The starting design was a 119-residue nanobody (VHH) set against an Imm50 family immunity protein from Streptomyces; the target sequence may represent only one domain of that protein. All structures and changes in binding described here were predicted by computer, and none was measured experimentally. Residues are numbered sequentially along each chain, not by an antibody scheme.

Target: MSASDWHRTLDHLGELGDLYETLPPLNLCDPFYVHFDEREESVTVGFTTTVEPSAPPPGWLENAVNTVEFYLLFSGVAEARVFGWGPAQAQHAGLAVKDGRVLATLGNPGTGVEFRARSVHVSKTRVYKAAVSP

Starting design: QVQLVESGGGLVQPGGSLRLSCAASGSGYRILAMGWYRQAPGEQRESVASMYDGDYPLYADSVKGRFTISRDNAKNTVALQMNSLKPEDTAVYYCHARVKRGRNYYLYWGQGTQVTVSS

Folding the sequences together gives this model.
């Protein structure tokens, strides 16, 4: 699966599409947050990236803003599995379409989260300073 | 600490070429991207080219097809081959690096090198 093709799994880009004409490859985005909601049958995954937007927000070039944070909301979630989960931040994320469903994987070698969803979209995007210049 | 050392630059006639180089030194970090920004007198600093990871280049529209960025991950160096230079390319060119140390991101800048394109 190509890391640059993950945009094809999304129902819509939300505000992330205002920043990027072409989304950064998912392997250049760091997952930092996963929230399972059984009642809503949903999973929310938060990502950050320092890949420069094609339309940079104010402050990007002055190093006052250097990080894009976005959340993917997966709906109609089924077959969720958590294995070897711990405090370590997941370093890998993958999305694919299989049998008309979105297959999501997050994790590190030997640990992670896997689930299937009917759909996924960008639910929230923000920009801020997360890095400090020396 | 990460230190960036730039080389190259200088005076060249329109249509000429220059090659900029930048080496990053230091330890205890992962370099996510290296690249180049430039600033002309009286203007804001602007992105020129960046190489994310080892294989994802981004270029400003004004330099596409004329400039090529390359990166040697083993040596933490980045080079910018600048061909078909125009007077509008005259600027101070700054190497930059985006790094990760632990859970934090850092942005480092070189001191800059002058590129002047003039007859």
């Amino acid at each position: 699966m190509s890391a640059s093709d993950w945009h094809r799994t999304l129902d819509h880009l939300g505000e992330l599409g205002d920043l990027y004409e072409t989304l950064p490859p998912l392997n250049l985005c760091d997952p930092f947050y996963v929230h399972f909601d059984e009642r809503e049958e949903s999973v929310t995954v938060g990502f950050t990236t320092t890949v420069e937007p094609s339309a940079p927000p104010p402050g990007w070039l002055e190093n006052a803003v250097n990080t894009v944070e976005f959340y993917l909301l997966f709906s109609g979630v089924a077959e969720a599995r958590v294995f070897g989960w711990g405090p370590a931040q997941a370093q890998h994320a993958g999305l694919a379409v299989k049998d008309g469903r979105v297959l999501a994987t997050l994790g590190n070698p030997g640990t992670g989260v896997e689930f299937r969803a009917r759909s996924v979209h960008v639910s929230k995007t923000r920009v801020y300073k997360a890095a400090v210049s020396p | 600490q990460v230190q960036l050392v730039e080389s190259g630059g200088g005076l060249v006639q329109p249509g000429g070429s220059l090659r900029l180089s930048c080496a990053a030194s230091g330890s205890g970090y992962r370099i996510l991207a290296m690249g180049w920004y430039r600033q002309a007198p009286g203007e804001q600093r602007e992105s020129v080219a960046s190489m994310y990871d080892g294989d994802y280049p981004l270029y400003a529209d004004s330099v596409k097809g004329r400039f090529t960025i390359s990166r040697d991950n083993a040596k933490n160096t980045v080079a910018l081959q600048m061909n078909s230079l125009k007077p509008e390319d005259t600027a101070v060119y700054y190497c930059h690096a985006r790094v990760k140390r632990g859970r934090n991101y850092y942005l480092y800048w070189g001191q800059g090198t002058q590129v002047t394109v003039s007859s």

The nanobody engaged the target through CDR2, CDR3 and its framework. Glu52, in a target loop, accepted hydrogen bonds from framework residues Tyr37 and Ser47 and formed a salt bridge with Arg98 of CDR3. Tyr37 also lay against target Leu61. In CDR2, Tyr52 and Tyr56 covered a nonpolar patch made of target Pro25, Leu28 and Val51. CDR3 reached the target's strands, where Lys100 paired with target Asp30 and Tyr105 hydrogen-bonded to target Asp30 and Thr48. Each trial introduced mutations into the best design so far, called the template.

## Trial 1: L107I

L107I, in CDR3, was predicted to boost binding. Leu107 had made a backbone hydrogen bond to target Ser133, whereas Ile107 packed against target Asn66 instead. Framework residues Arg45 and Trp109 also gained contact with target Leu61. Isoleucine branches closer to the backbone than leucine does, and it may have settled the base of the loop in a way that brought the framework nearer the target. The variant became the template.

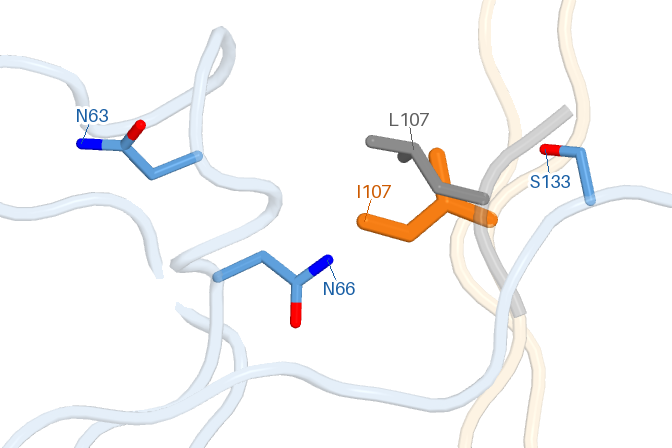
L107I beside target Asn63, Asn66 and Ser133, with the old side chain in gray, the new one in orange and target residues in blue. These views use one predicted model apiece and draw its polar contacts as dashes; the text counts only contacts that most of the models share.

## Trial 2: L58M

The CDR2 mutation L58M was expected to reduce affinity sharply. Leu58 had only grazed target Val51 and Glu52, yet with methionine the complex could not be modelled reliably. Such light contacts did not explain so large an effect, although the compact, branched leucine may have supported neighbouring residues better than a flexible methionine could. Leu58 was kept.

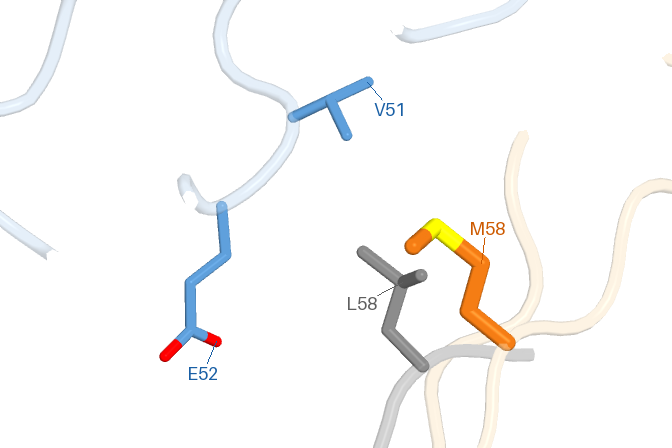
L58M with target Val51 and Glu52.

## Trial 3: Y52G

With Y52G, also in CDR2, the modelled interface deteriorated severely. The ring of Tyr52 had packed against target Leu28, Thr50 and Val51, and the residue had hydrogen-bonded to the backbone of target Thr50 and Glu52. The glycine variant had no dependable placement on the target. Removing the side chain probably uncovered the nonpolar patch and loosened CDR2 at the same time. The template was unchanged.

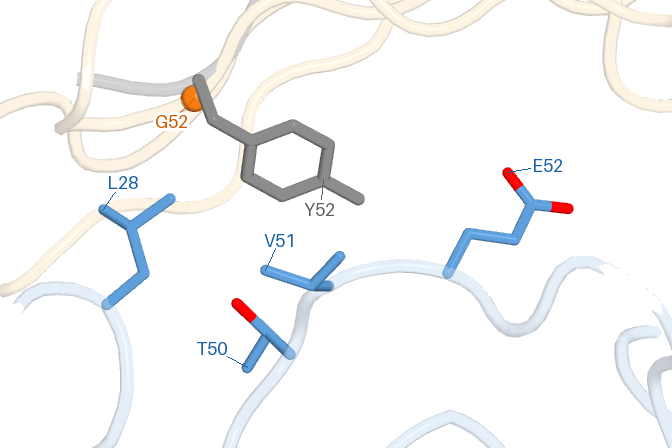
Y52G, superimposed on the template's pose, with target Leu28, Thr50, Val51 and Glu52.

## Trial 4: Y106E

Y106E, in CDR3, was predicted to be very harmful. Tyr106 had rested on target Ala131, near the target's C-terminus, and the variant's position on the target was uncertain. Glutamate offers far less nonpolar surface than an aromatic ring, and its charge is costly to shield from water, so it was plausibly a poor partner for this segment. The mutation was discarded.

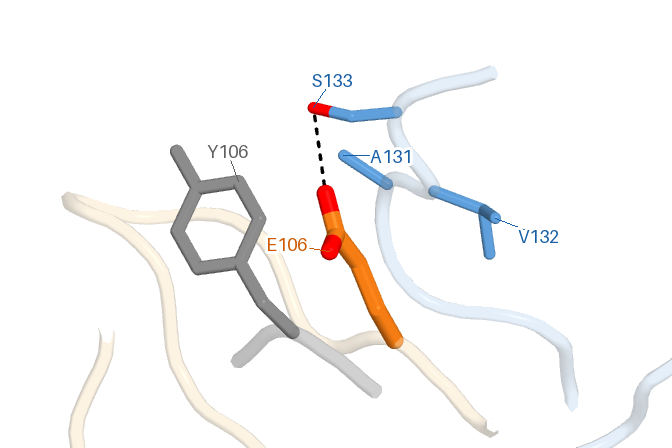
Y106E next to target Ala131, Val132 and Ser133.

## Trial 5: D53S

Affinity was expected to rise with D53S in CDR2. Both aspartate and serine made only marginal contact with target Leu28, but elsewhere Lys100 now packed against target Asp30, its salt-bridge partner. Losing a negative charge may have suited a site that is partly nonpolar and partly acidic, though the local contacts did not establish this. D53S joined L107I in the template.

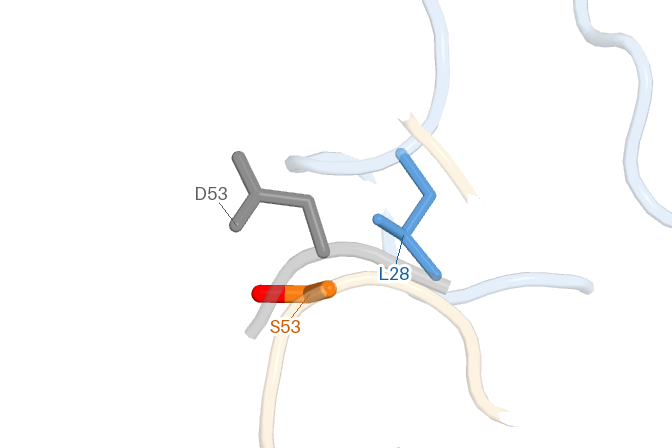
D53S near target Leu28.

## Trial 6: L58M

On the updated template, L58M was again predicted to diminish binding greatly. Leu58 still lay at the fringe of target Val51 and Glu52, and methionine again left the binding mode unresolved. The effect therefore held with either aspartate or serine at binder position 53, although its cause remained unclear. Leucine stayed.

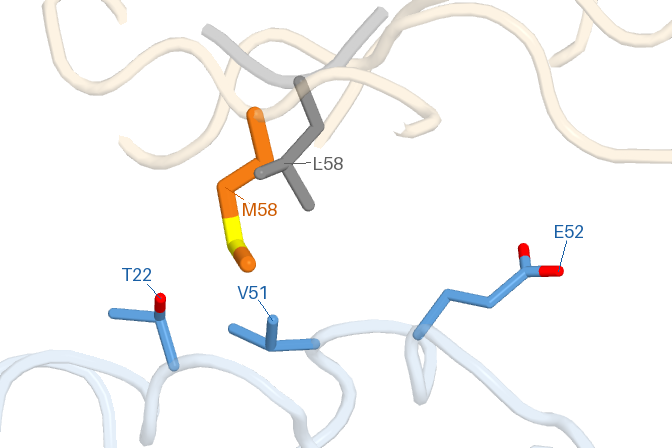
L58M with target Thr22, Val51 and Glu52.

## Trial 7: A33G/R103Y/Y106I

The combination A33G/R103Y/Y106I was expected to hurt binding badly. Ala33 in CDR1 had no consistent target contact, while in CDR3 Arg103 had brushed target Phe32 and Gln89, and Tyr106 had packed on target Ala131. No reliable complex emerged. As with Y106E, the ring at position 106 was lost, which hinted that the site needed more than simple hydrophobicity, but the three mutations could not be separated. None was adopted in this trial.

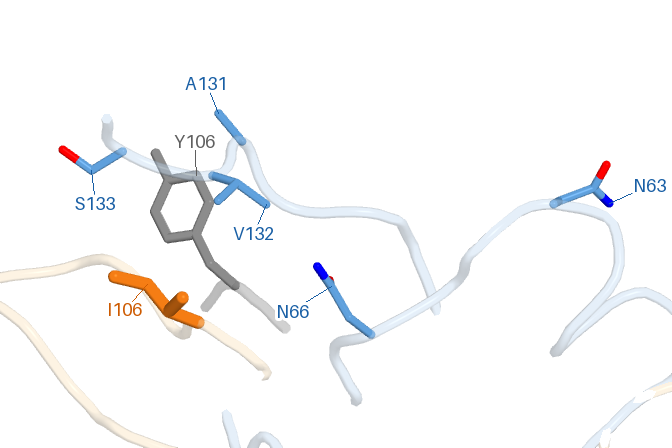
Y106I, one of the three mutations, with target Asn63, Asn66, Ala131, Val132 and Ser133.

## Trial 8: Y108V

Y108V, at the end of CDR3, caused a large deterioration of the modelled interface. Tyr108 had made only glancing contact with target Ser133 and Pro134, but the valine variant could not be placed with confidence. Those contacts alone did not account for the result; the ring may have helped brace CDR3 against the rest of the nanobody. Tyr108 was retained.

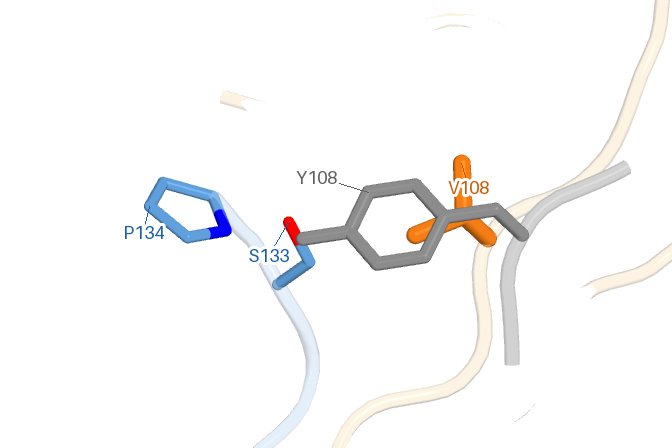
Y108V beside target Ser133 and Pro134.

## Trial 9: R101L

The prediction for R101L in CDR3 was a steep fall in affinity. Arg101 had no persistent contact with the target, so no lost interaction explained why the variant lacked a well-defined pose. A change in loop conformation, or the loss of a positive charge near an acidic site, was possible. The template stood.

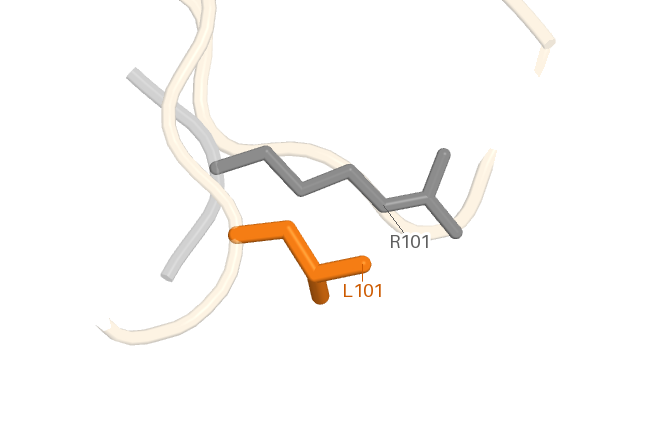
R101L, with no target residue close enough to be drawn.

## Trial 10: L32T

L32T, in CDR1, was predicted to diminish binding substantially. Leu32 had lightly touched target Thr50, while Thr32 made no steady contact. Arg98 gained a hydrogen bond to the backbone of target Asn66, and Tyr108 packed on target Ser133. However, Tyr37 lost its packing on target Leu61, Lys100 its packing on target Asp30, and Tyr105 its hydrogen bond to the backbone of target Thr48. A polar hydroxyl at this position may have disturbed the seating of the neighbouring loops. The mutation was not carried forward.

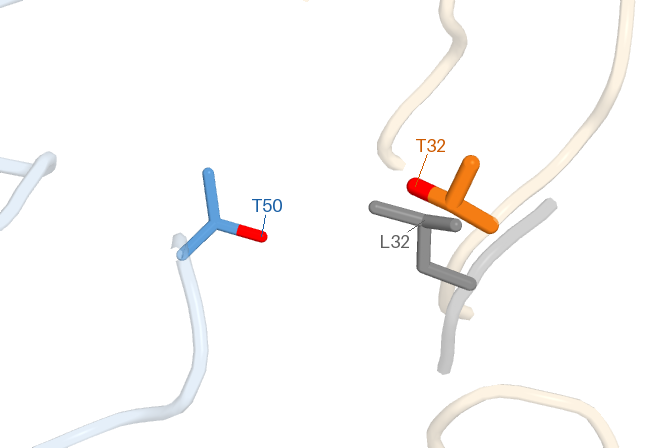
L32T near target Thr50.

## Trial 11: Y56W/K100Y/R103L

Y56W/K100Y/R103L was expected to reduce affinity markedly. Tyr56 in CDR2 had covered target Pro25 and Leu28. In CDR3, Lys100 had packed and formed a salt bridge with target Asp30, and Arg103 had skimmed target Phe32 and Gln89. The variant yielded no trustworthy pose. Tyrosine could not replace the lysine's charge pairing, and tryptophan may have been too bulky for the patch, but no single mutation could be blamed. All three were dropped.

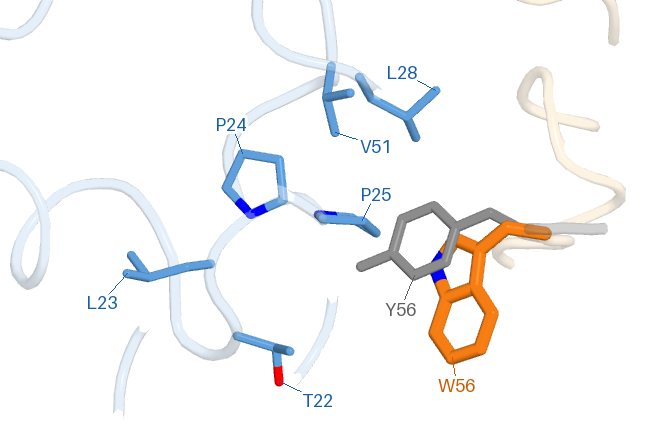
Y56W, superimposed on the template's pose, with target Thr22, Leu23, Pro24, Pro25, Leu28 and Val51.

## Trial 12: R98Y

The modelled interface fared much worse with R98Y in CDR3. In this template, Arg98 packed against target Thr50 and hydrogen-bonded to both its side chain and its backbone. With tyrosine, the nanobody's orientation became uncertain. A rigid ring with one hydroxyl probably could not reproduce the reach and multiple hydrogen-bond donors of arginine, and it also removed a positive charge near target Glu52. Arg98 remained.

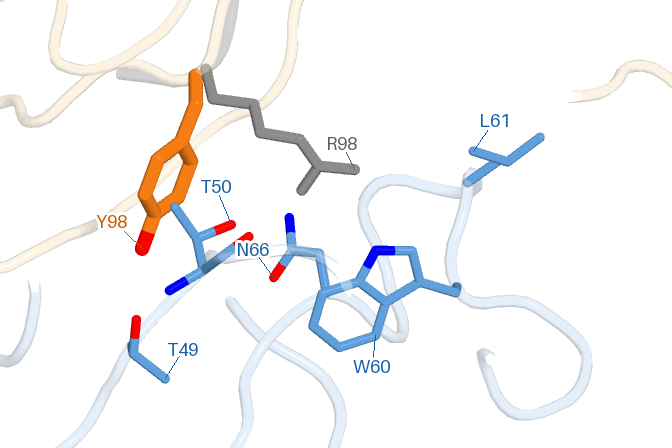
R98Y, superimposed on the template's pose, with target Thr49, Thr50, Trp60, Leu61 and Asn66.

## Trial 13: Y105F

Y105F, in CDR3, was predicted to be highly harmful. Tyr105 had hydrogen-bonded to target Asp30 and Thr48, including the backbone of the latter. It also packed against target Thr48, Thr49, Thr50 and Thr67, and its own backbone bonded to target Asn66. Phenylalanine differs only in lacking the hydroxyl, yet no credible pose was obtained. The hydroxyl therefore appeared to anchor the ring among these polar residues. The template kept its tyrosine.

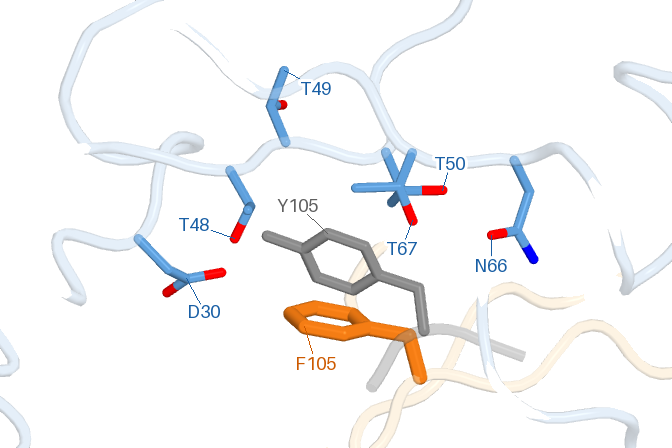
Y105F, superimposed on the template's pose, with target Asp30, Thr48, Thr49, Thr50, Asn66 and Thr67.

## Trial 14: A33G/P57K/R103Y

A33G/P57K/R103Y was expected to enhance affinity. Neither position 33 in CDR1 nor position 57 in CDR2 held a steady target contact before or after mutation. In CDR3, Tyr103 packed on target Gln89, which Arg103 had scarcely reached. Leu32 now packed on target Thr50, and new hydrogen bonds linked Tyr52 to target Glu52 and Lys100 to target Gln89.

A flat ring can lie well against a glutamine side chain, but the gain could not be assigned to one mutation. Since A33G and R103Y had also been present in trial 7, Y106I was the likely cause of that loss, unless P57K compensated for them here. All three mutations entered the template.

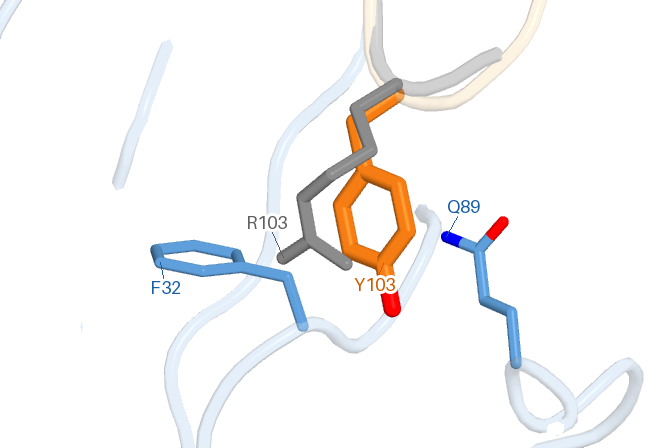
R103Y, one of the three mutations, with target Phe32 and Gln89.

## Trial 15: L32V

The CDR1 mutation L32V was predicted to be helpful. Val32 preserved the packing on target Thr50, and although Tyr105 lost a hydrogen bond to target Thr48, it kept the one to that residue's backbone. The contacts thus offered no clear reason for the gain. Valine is nearly the same shape as threonine, so the contrast with L32T suggested a preference for a nonpolar side chain, with the caveat that the templates differed. L32V was retained.

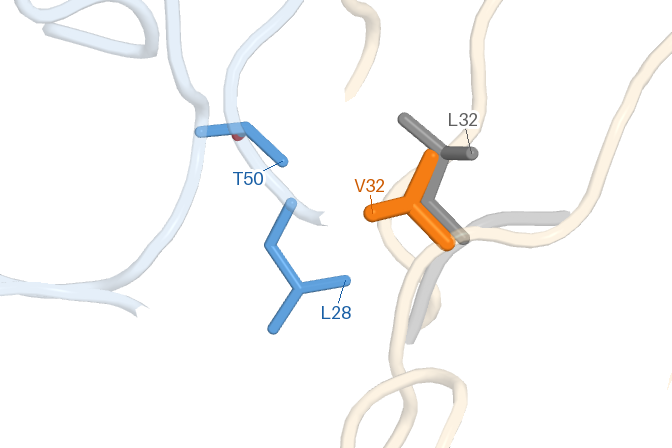
L32V with target Leu28 and Thr50.

## Final design and target preferences

The best design carried L32V/A33G/D53S/P57K/R103Y/L107I. It was predicted to bind far better than the starting design, and its interface was modelled with confidence.

Final design: QVQLVESGGGLVQPGGSLRLSCAASGSGYRIVGMGWYRQAPGEQRESVASMYSGDYKLYADSVKGRFTISRDNAKNTVALQMNSLKPEDTAVYYCHARVKRGYNYYIYWGQGTQVTVSS

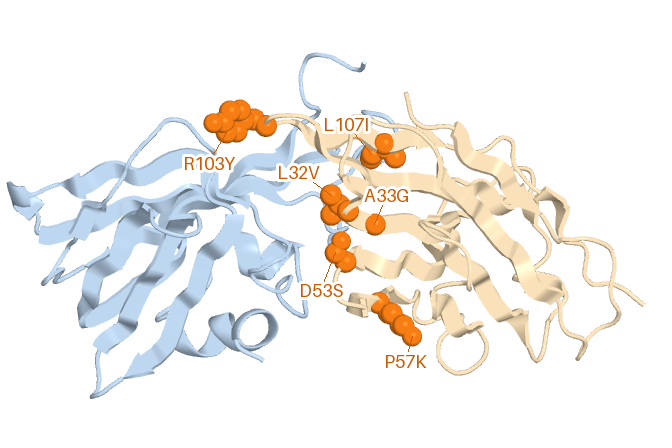
The final complex, with the target in pale blue, the binder in pale orange and side chains that differ from the start as orange spheres.

The predictions favored a binder that met the target's two acidic residues with positive charges and hydrogen-bond donors. Target Asp30 was held by Arg30, Lys100 and Tyr105, and target Glu52 by Tyr37, Ser47, Ser50 and Tyr52. Between them, target Thr50 was contacted by Val32, Tyr52, Arg98 and Tyr105. Single mutations pointed to a need for tyrosine with its hydroxyl at binder position 105, a large side chain such as tyrosine at 52, and a long hydrogen-bond donor such as arginine at 98.

Around this polar core, the models favored aromatic and aliphatic packing. Tyr52 and Tyr56 covered the patch around target Leu28, while Tyr37, Arg45 and Trp109 met target Leu61. Tyr106 lay along target Val132 to Pro134, and Tyr103 rested on target Gln89. Valine was preferred at binder position 32, serine at 53 and isoleucine at 107.

The predictions argued against stripping the anchoring tyrosines of their rings or, at 105, the hydroxyl, and against glutamate at 106 or threonine at 32. They also warned against treating Leu58, Arg101 and Tyr108 as free positions, since the substitutions tried there were predicted to be very costly despite little or no direct contact with the target.